# Antibody Substitutions on a BrnT Family Toxin

Target, a BrnT family toxin from Hyphomicrobiales (possibly one domain of it): MRSPRFTWDPAKNRLNLAKHGIAFEDVVSMFDGPRAERQDDRFDYGEIRNVAIGLANGHETTVIYTVNDDGQIRIISAWRSIEG

Starting antibody Fv, heavy chain (HC) then light chain (LC): VH: QVQLPESGPRLVKPSETLSLTCSVSGEPINASIATWTWIRQHPGKGLEWIGNIDYEERTNYSPSLKTRLTISIDTSKNQFYLRLNSATAADTAVYYCAREGLSLHGGILRDFIMDVWGQGTTVTVSS VL: DIVMTQSPLSLPVTPGEPASISCRSSQSLLNSNGEQALDWYLQKPGQSPQLLIYLASIRFSGVPDRFSGSGSGTYFTLKISRVEAEDVGVYYCMQLLKPPLTFGQGTKVEIK

The predicted pose of the binder on its target:
Amino acid sequence: MRSPRFTWDPAKNRLNLAKHGIAFEDVVSMFDGPRAERQDDRFDYGEIRNVAIGLANGHETTVIYTVNDDGQIRIISAWRSIEG
Amino acid sequence: QVQLPESGPRLVKPSETLSLTCSVSGEPINASIATWTWIRQHPGKGLEWIGNIDYEERTNYSPSLKTRLTISIDTSKNQFYLRLNSATAADTAVYYCAREGLSLHGGILRDFIMDVWGQGTTVTVSS
Amino acid sequence: DIVMTQSPLSLPVTPGEPASISCRSSQSLLNSNGEQALDWYLQKPGQSPQLLIYLASIRFSGVPDRFSGSGSGTYFTLKISRVEAEDVGVYYCMQLLKPPLTFGQGTKVEIK
């Protein structure tokens, strides 16, 4: 699903699916549920970057995202969280 | 558990390239939010941050080393590397790799912390 | 670059007595999440550094409660309520607010 709430780079989505087995379409549901989040300031990304950890389709998932000026969530990367 | 052994030549001649490898075990670099870091300690001196690299291969370099420094990552080998060109005796130090990992405390994501360090490897730059 | 200045640089102590180390930064360490981006490390003789305190005041897992950290903005303190022989080594503060990440000079704690 592509909606005005979420956006992403289609090339990044394809790379993420190839590398991590996760399409960005499949992580959007995490944003409707409880999640742990923080801002990531370790680099000058040219934008504010956030890390979220929550459930996507029942699996603990880490998502890297930013919020555009329009308030849209732009998904940058996602992978299954490694449980320790 | 995450471990970060350092490896590489222990003796480097002046003007040659100092090259070190950090092998990451217990965590895949390509699926980690962590930042992978090099730190050194000159004989009898304090700690000096060298630089870091993340999963997207973005780097931060110490300004004093930036012109000679390359940090790189190989996710297929789960390793990251330090290259310091044009070595001099002033580069003699113990070199550490470290993980700057995301901490979780009380159900809240906290700041990134250097929670795992390698054992260190001594590099001597001498003719 | 954010300059970190520790005091004292050498701290001889008697076991059982308290110890206090200060760390001053050249600018505020308050981050965008409202946290103080200041960590404390101990490097015991012959060992790699180990994390003691993060975010100025949170003890890392397994660190004894005789260690405590406090401070905000540009001034921070590490306290050891009762020094034990195993606490000897060099203590470093480090800022994690922005690159280049920088350490204080270190405070060598040793038994009298």

Residues are numbered sequentially along each chain. The structures and the binding outcomes below are all computed; none has been measured.

## The site

The starting antibody was modelled against a mixed surface of the toxin. Target W79, I64, V51 and I53 offered greasy contacts, F43 and Y45 added aromatic rings, and K12, R38, R42 and R49 brought positive charge. HC CDR1 lay near W79 and I82, and HC CDR2 near F43, Y45 and R49. HC CDR3 ran along R38 and R42, while LC CDR1 reached R38, Q39 and D41.

Each design below is compared with the baseline, the best design so far, which at first is the starting antibody.

## HC Y55F/LC N33Y

HC Y55, in CDR2, packed on target W79. LC N33, in CDR1, used its side chain to hydrogen-bond the backbone of target Q39. The design replaced both, trimming a hydroxyl from the first and putting an aromatic ring at the second.

The predicted effect was neutral, and the baseline stayed. F55 had no steady target contact, while Y33 kept the bond to Q39 and added packing on R38. HC E56 also lost its salt bridge with K12. Gains and losses may have offset each other, though the pair cannot be separated.

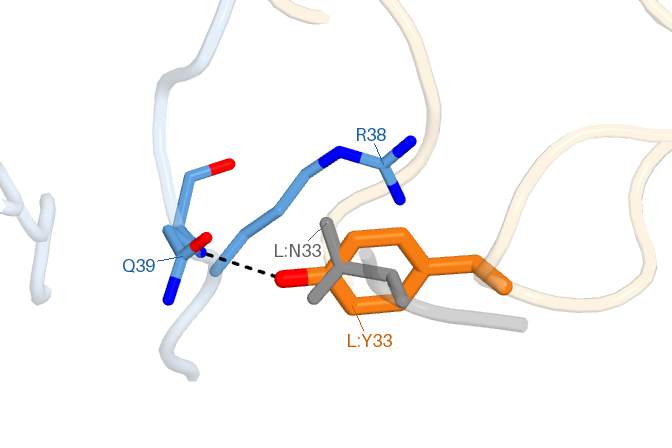
LC N33Y beside target R38 and Q39, with the old side chain in gray, the new one in orange and the target's residues in blue. In every panel, a dashed line is a polar contact in that particular model; only those that persist from model to model count as bonds in the text.

## LC N33L

This single substitution put a greasy leucine at LC 33, where N33 bonded to the backbone of target Q39.

Again the design was predicted to be neutral, so the baseline was unchanged. L33 gave up the hydrogen bond but packed on R38 and Q39. One kind of contact probably stood in for the other.

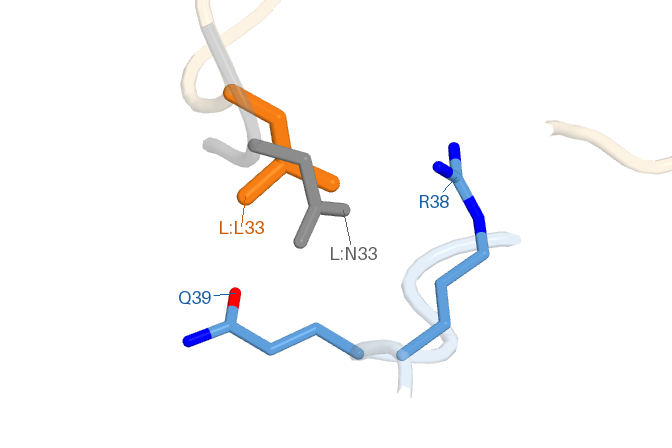
LC N33L beside target R38 and Q39.

## HC N60E/LC N33Q

HC N60, in CDR2, hydrogen-bonded the backbone of target R42 and packed on F43. Here it became a glutamate, while LC N33, still bonded to the Q39 backbone, became the longer glutamine.

No predicted change of note followed: the effect was neutral and the baseline remained. E60 kept only its packing on F43, and Q33 packed on Q39 without the hydrogen bond. Losing both bonds together carried no visible penalty, and the contacts do not show why.

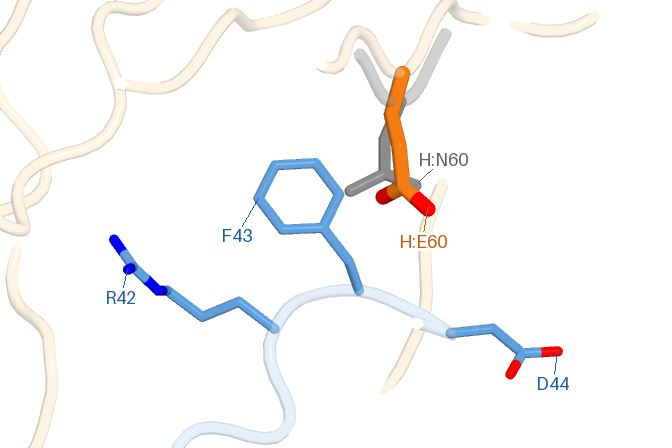
HC N60E beside target R42, F43 and D44.

## HC D54F

HC D54, in CDR2, packed on target F43. The substitution exchanged its small, charged side chain for a large aromatic one.

The predicted effect was positive, and D54F was carried into a new baseline. F54 packed on R42, F43 and I64, although Y55 lost its packing on W79 and F112 its packing on D40. As this was the only change, the gain belongs to it; a likely reason is that a broad, uncharged ring suits this partly aromatic patch better than a carboxylate.

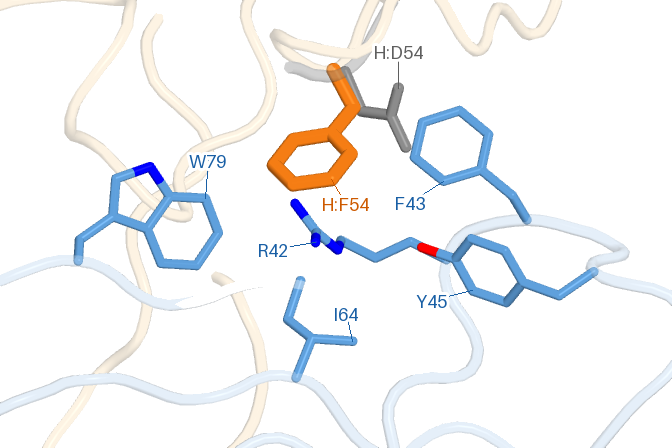
HC D54F beside target R42, F43, Y45, I64 and W79.

## HC N30L/A31F

Two neighbours in HC CDR1 changed together. N30 only grazed target H20, and A31 packed on I82. Leucine and phenylalanine took their places.

For this pair the predicted effect was positive, and both substitutions joined the baseline. L30 packed on K19 and H20; F31 packed on H20, W79 and I82, and its backbone bonded to W79. HC Y55 also gained hydrogen bonds to Y45 and R49. Larger nonpolar side chains probably covered more of this surface, but the credit cannot be divided between them.

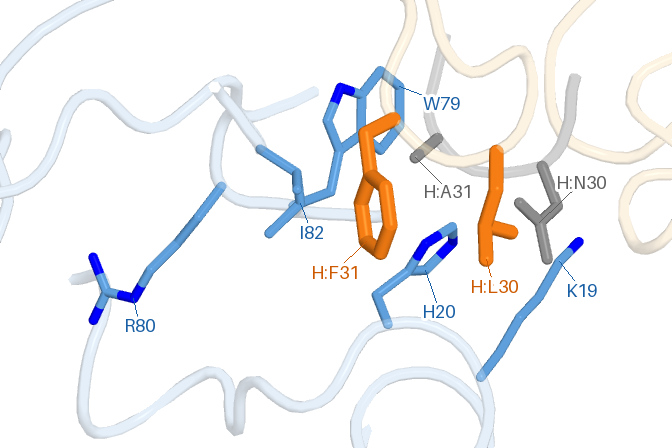
HC N30L and A31F beside target K19, H20, W79, R80 and I82.

## HC F31M/L109M

F31 packed on target H20, W79 and I82. L109, in HC CDR3, packed on A36, E37, R38 and I53, with a backbone hydrogen bond to R38. Both became methionine, which is flexible and nonpolar.

The design came out neutral by prediction, leaving the baseline in place. M31 packed on R80 and I82 instead, whereas M109 kept all the contacts of L109 and added V51. Methionine's similar greasy character may explain why the pair was tolerated.

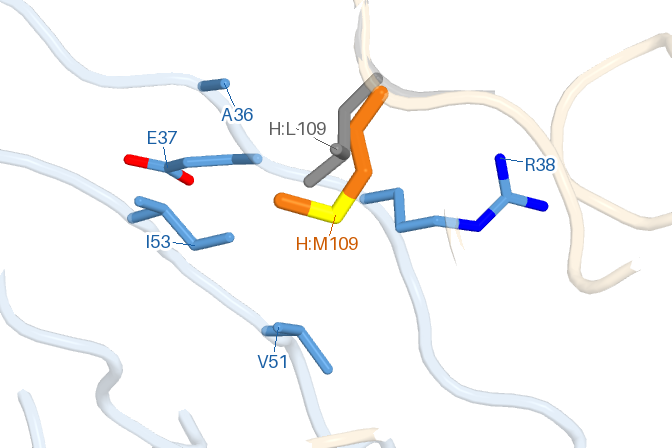
HC L109M beside target A36, E37, R38, V51 and I53.

## HC F31Y/Y55L

This design gave F31 a hydroxyl and replaced the aromatic Y55 with leucine. In the baseline, Y55 packed on target Y45, I64 and W79 and hydrogen-bonded Y45 and R49; F31 packed on H20, W79 and I82.

The predicted effect was strongly negative, and neither change was kept. Y31 held on to W79 and I82 but lost H20, while L55 merely grazed K19 and H20. HC E56 lost its salt bridges with K12 and R49 as well. Leucine can supply neither tyrosine's ring nor its hydroxyl, a plausible part of the loss, though the share owed to F31Y is unknown.

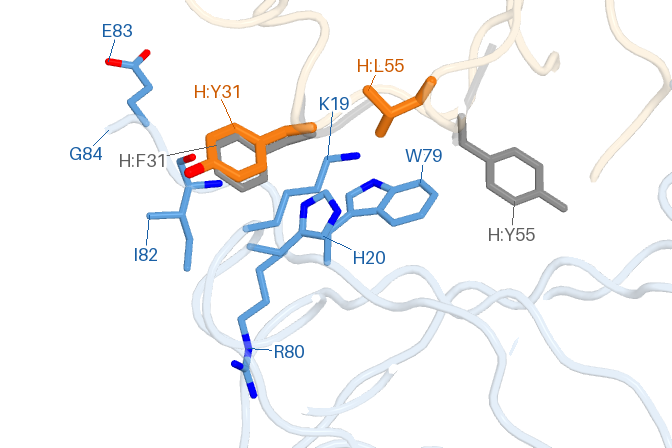
HC F31Y and Y55L beside target K19, H20, W79, R80, I82, E83 and G84.

## HC F112Y

HC F112, in CDR3, packed on target R42. Tyrosine keeps the ring and adds a hydroxyl.

The design's predicted effect was negative, so F112 stayed in the baseline. Y112 still packed on R42 and even gained a hydrogen bond to it. The contacts therefore do not explain the decline; an extra bond is no guarantee of a better predicted interface.

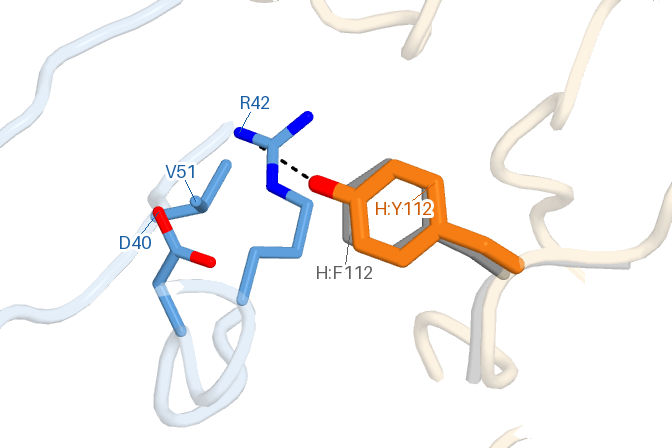
HC F112Y beside target D40, R42 and V51.

## HC P28S

HC P28, at the edge of CDR1, made only slight contact with target I82. Serine is smaller and polar.

By prediction the effect was neutral, with no change of baseline. S28 made the same slight contact, in keeping with a position that contributes little.

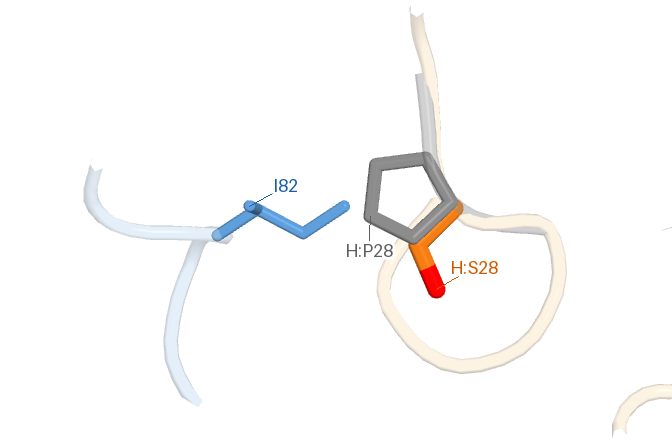
HC P28S beside target I82.

## HC L109Y

This substitution placed a bulky, polar-tipped ring at HC 109, where leucine packed on target A36, E37, R38 and I53 and its backbone bonded to R38.

The predicted effect was strongly negative, and L109 was retained. Y109 packed on V51, I53 and T62 and hydrogen-bonded T62, but its contacts with A36, E37 and R38 were gone. HC D111 also lost packing on R38, and F31 lost H20. The larger side chain probably did not fit without disturbing its surroundings.

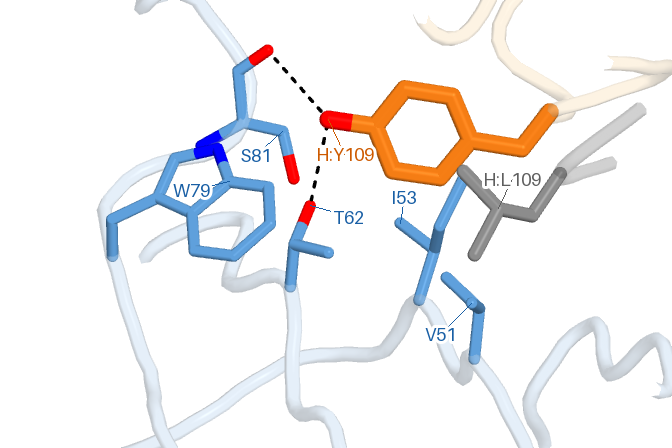
HC L109Y beside target V51, I53, T62, W79 and S81, with the old binder laid onto the new pose.

## HC R58Y/LC L96G

HC R58, in CDR2, packed on target F43 and Y45, with its positive charge close to that of R49. LC L96, in CDR3, had no steady target contact. They became tyrosine and glycine.

The predicted effect was positive, and both substitutions entered the baseline. Y58 kept F43 and Y45 and hydrogen-bonded R49; G96, like L96, touched nothing steadily. HC E56 lost its salt bridge with R49. Removing the like charge near R49 is a likely reason for the gain, though L96G was never tested apart from it.

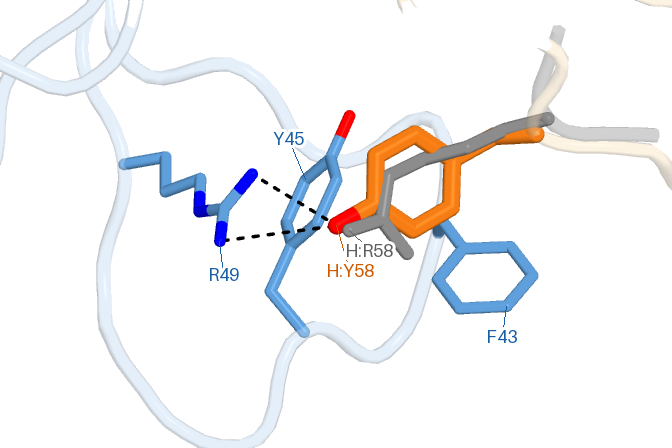
HC R58Y beside target F43, Y45 and R49.

## HC A34R/F112K

HC A34, in CDR1, just grazed target R42, and F112 packed on it. Both were exchanged for positively charged residues.

This pair had a negative predicted effect, and the baseline stood. R34 still only grazed R42, while K112 had no steady contact. Elsewhere, L30 and R110 lost backbone hydrogen bonds to H20 and R38. Added positive charge near R42 probably did not help, but the two changes cannot be judged separately.

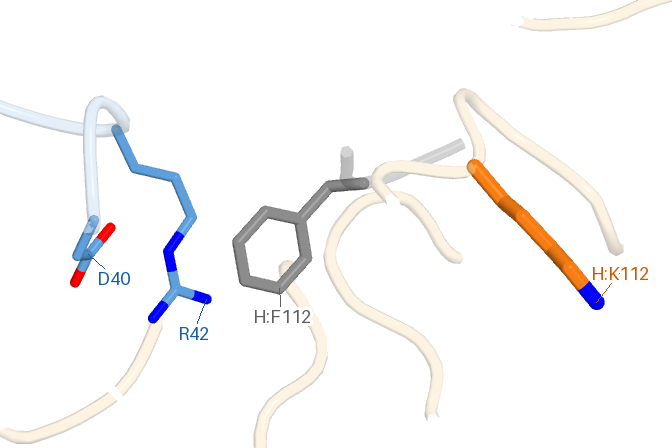
HC F112K beside target D40 and R42.

## HC R110E

HC R110, in CDR3, met target R38 through a backbone hydrogen bond. The substitution reversed the side chain's charge.

The predicted effect was neutral, and R110 remained in the baseline. E110 made the same backbone bond, which does not depend on the side chain, and this may be why the reversal mattered so little.

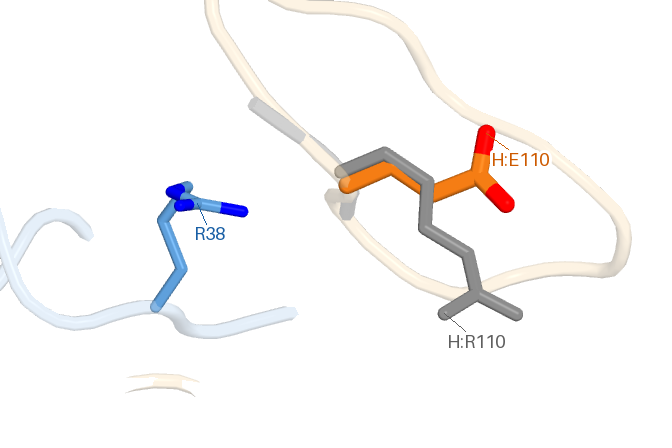
HC R110E beside target R38.

## HC F31I/N60S

F31 packed on target H20, W79 and I82, and the side chain of N60 hydrogen-bonded the backbone of R42. Isoleucine and serine, both smaller, replaced them.

The predicted effect was negative, so neither was adopted. I31 kept W79 and I82 but lost H20; S60 only grazed R42. Backbone hydrogen bonds from L30 to H20 and from L109 to R38 also disappeared. Reduced size at both positions may have contributed, in proportions that cannot be told.

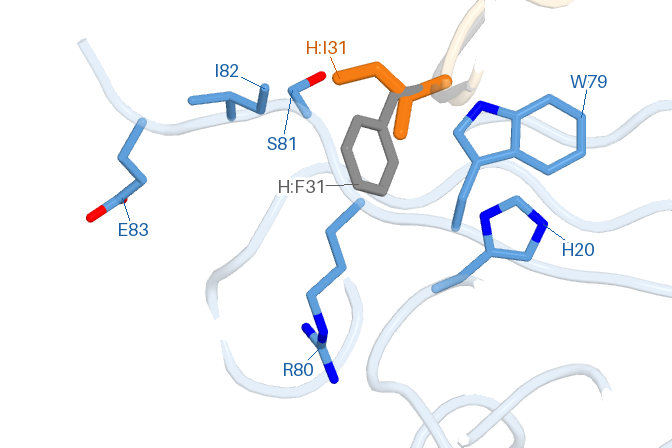
HC F31I beside target H20, W79, R80, S81, I82 and E83.

## HC P28K

HC P28 made slight contact with target I82 and E83. Lysine brought length and a positive charge.

The design was predicted to be neutral and left the baseline as it was. K28 had no steady contact, even with the acidic E83 nearby, which fits a position at the fringe of the interface.

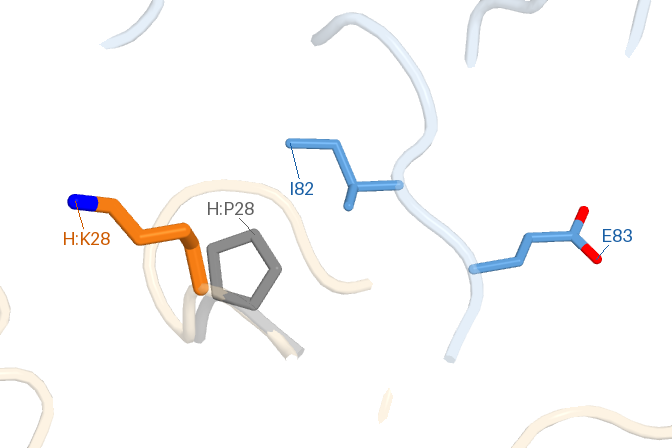
HC P28K beside target I82 and E83.

## The final design

The best design overall was the one that introduced HC R58Y/LC L96G. It carries HC N30L, A31F, D54F and R58Y with LC L96G, and its predicted improvement over the starting antibody was large.

Final design, HC then LC: VH: QVQLPESGPRLVKPSETLSLTCSVSGEPILFSIATWTWIRQHPGKGLEWIGNIFYEEYTNYSPSLKTRLTISIDTSKNQFYLRLNSATAADTAVYYCAREGLSLHGGILRDFIMDVWGQGTTVTVSS VL: DIVMTQSPLSLPVTPGEPASISCRSSQSLLNSNGEQALDWYLQKPGQSPQLLIYLASIRFSGVPDRFSGSGSGTYFTLKISRVEAEDVGVYYCMQGLKPPLTFGQGTKVEIK

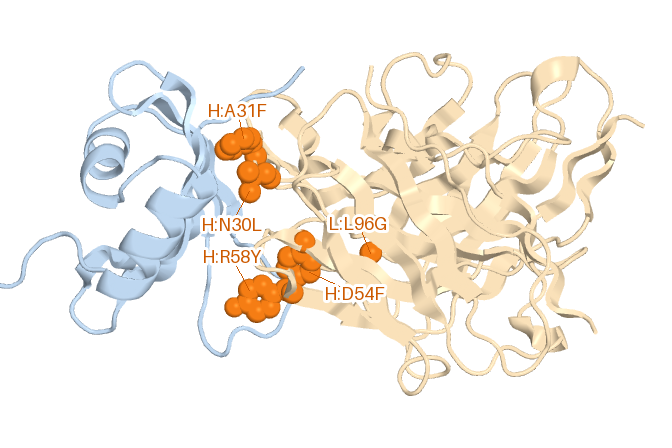
The whole final complex, with the target in pale blue, the binder in pale orange and the side chains that differ from the start as orange spheres.

## What this target wants from a binder

The predictions favor a broad, largely aromatic HC surface. At HC 54, phenylalanine against target R42 and F43 is the clearest lesson, because it was tested alone. At HC 58, tyrosine beside F43, Y45 and R49 looks better than arginine, with the small doubt left by L96G. HC 30 and 31 favor large nonpolar side chains near H20, W79 and I82, though leucine and phenylalanine were credited only as a pair. Methionine at 31 was tolerated alongside L109M.

HC 109 calls for a flexible or compact greasy residue: leucine served, methionine was tolerated, and tyrosine was strongly disfavored. HC 112 favors plain phenylalanine over tyrosine, and lysine fared poorly in a pair. Tyrosine is the safer choice at HC 55, since leucine appeared in a strongly negative pair, while phenylalanine was neutral in an earlier background.

Acidic HC E56 and D111 and LC E35 pair sensibly with target K12 and R38, but they were never substituted. LC 33, HC 28 and HC 110 tolerated varied side chains, so they offer room for other aims. What to avoid is extra positive charge near target R42 and R49, and the loss of aromatic or greasy bulk where the HC covers W79 and its neighbours.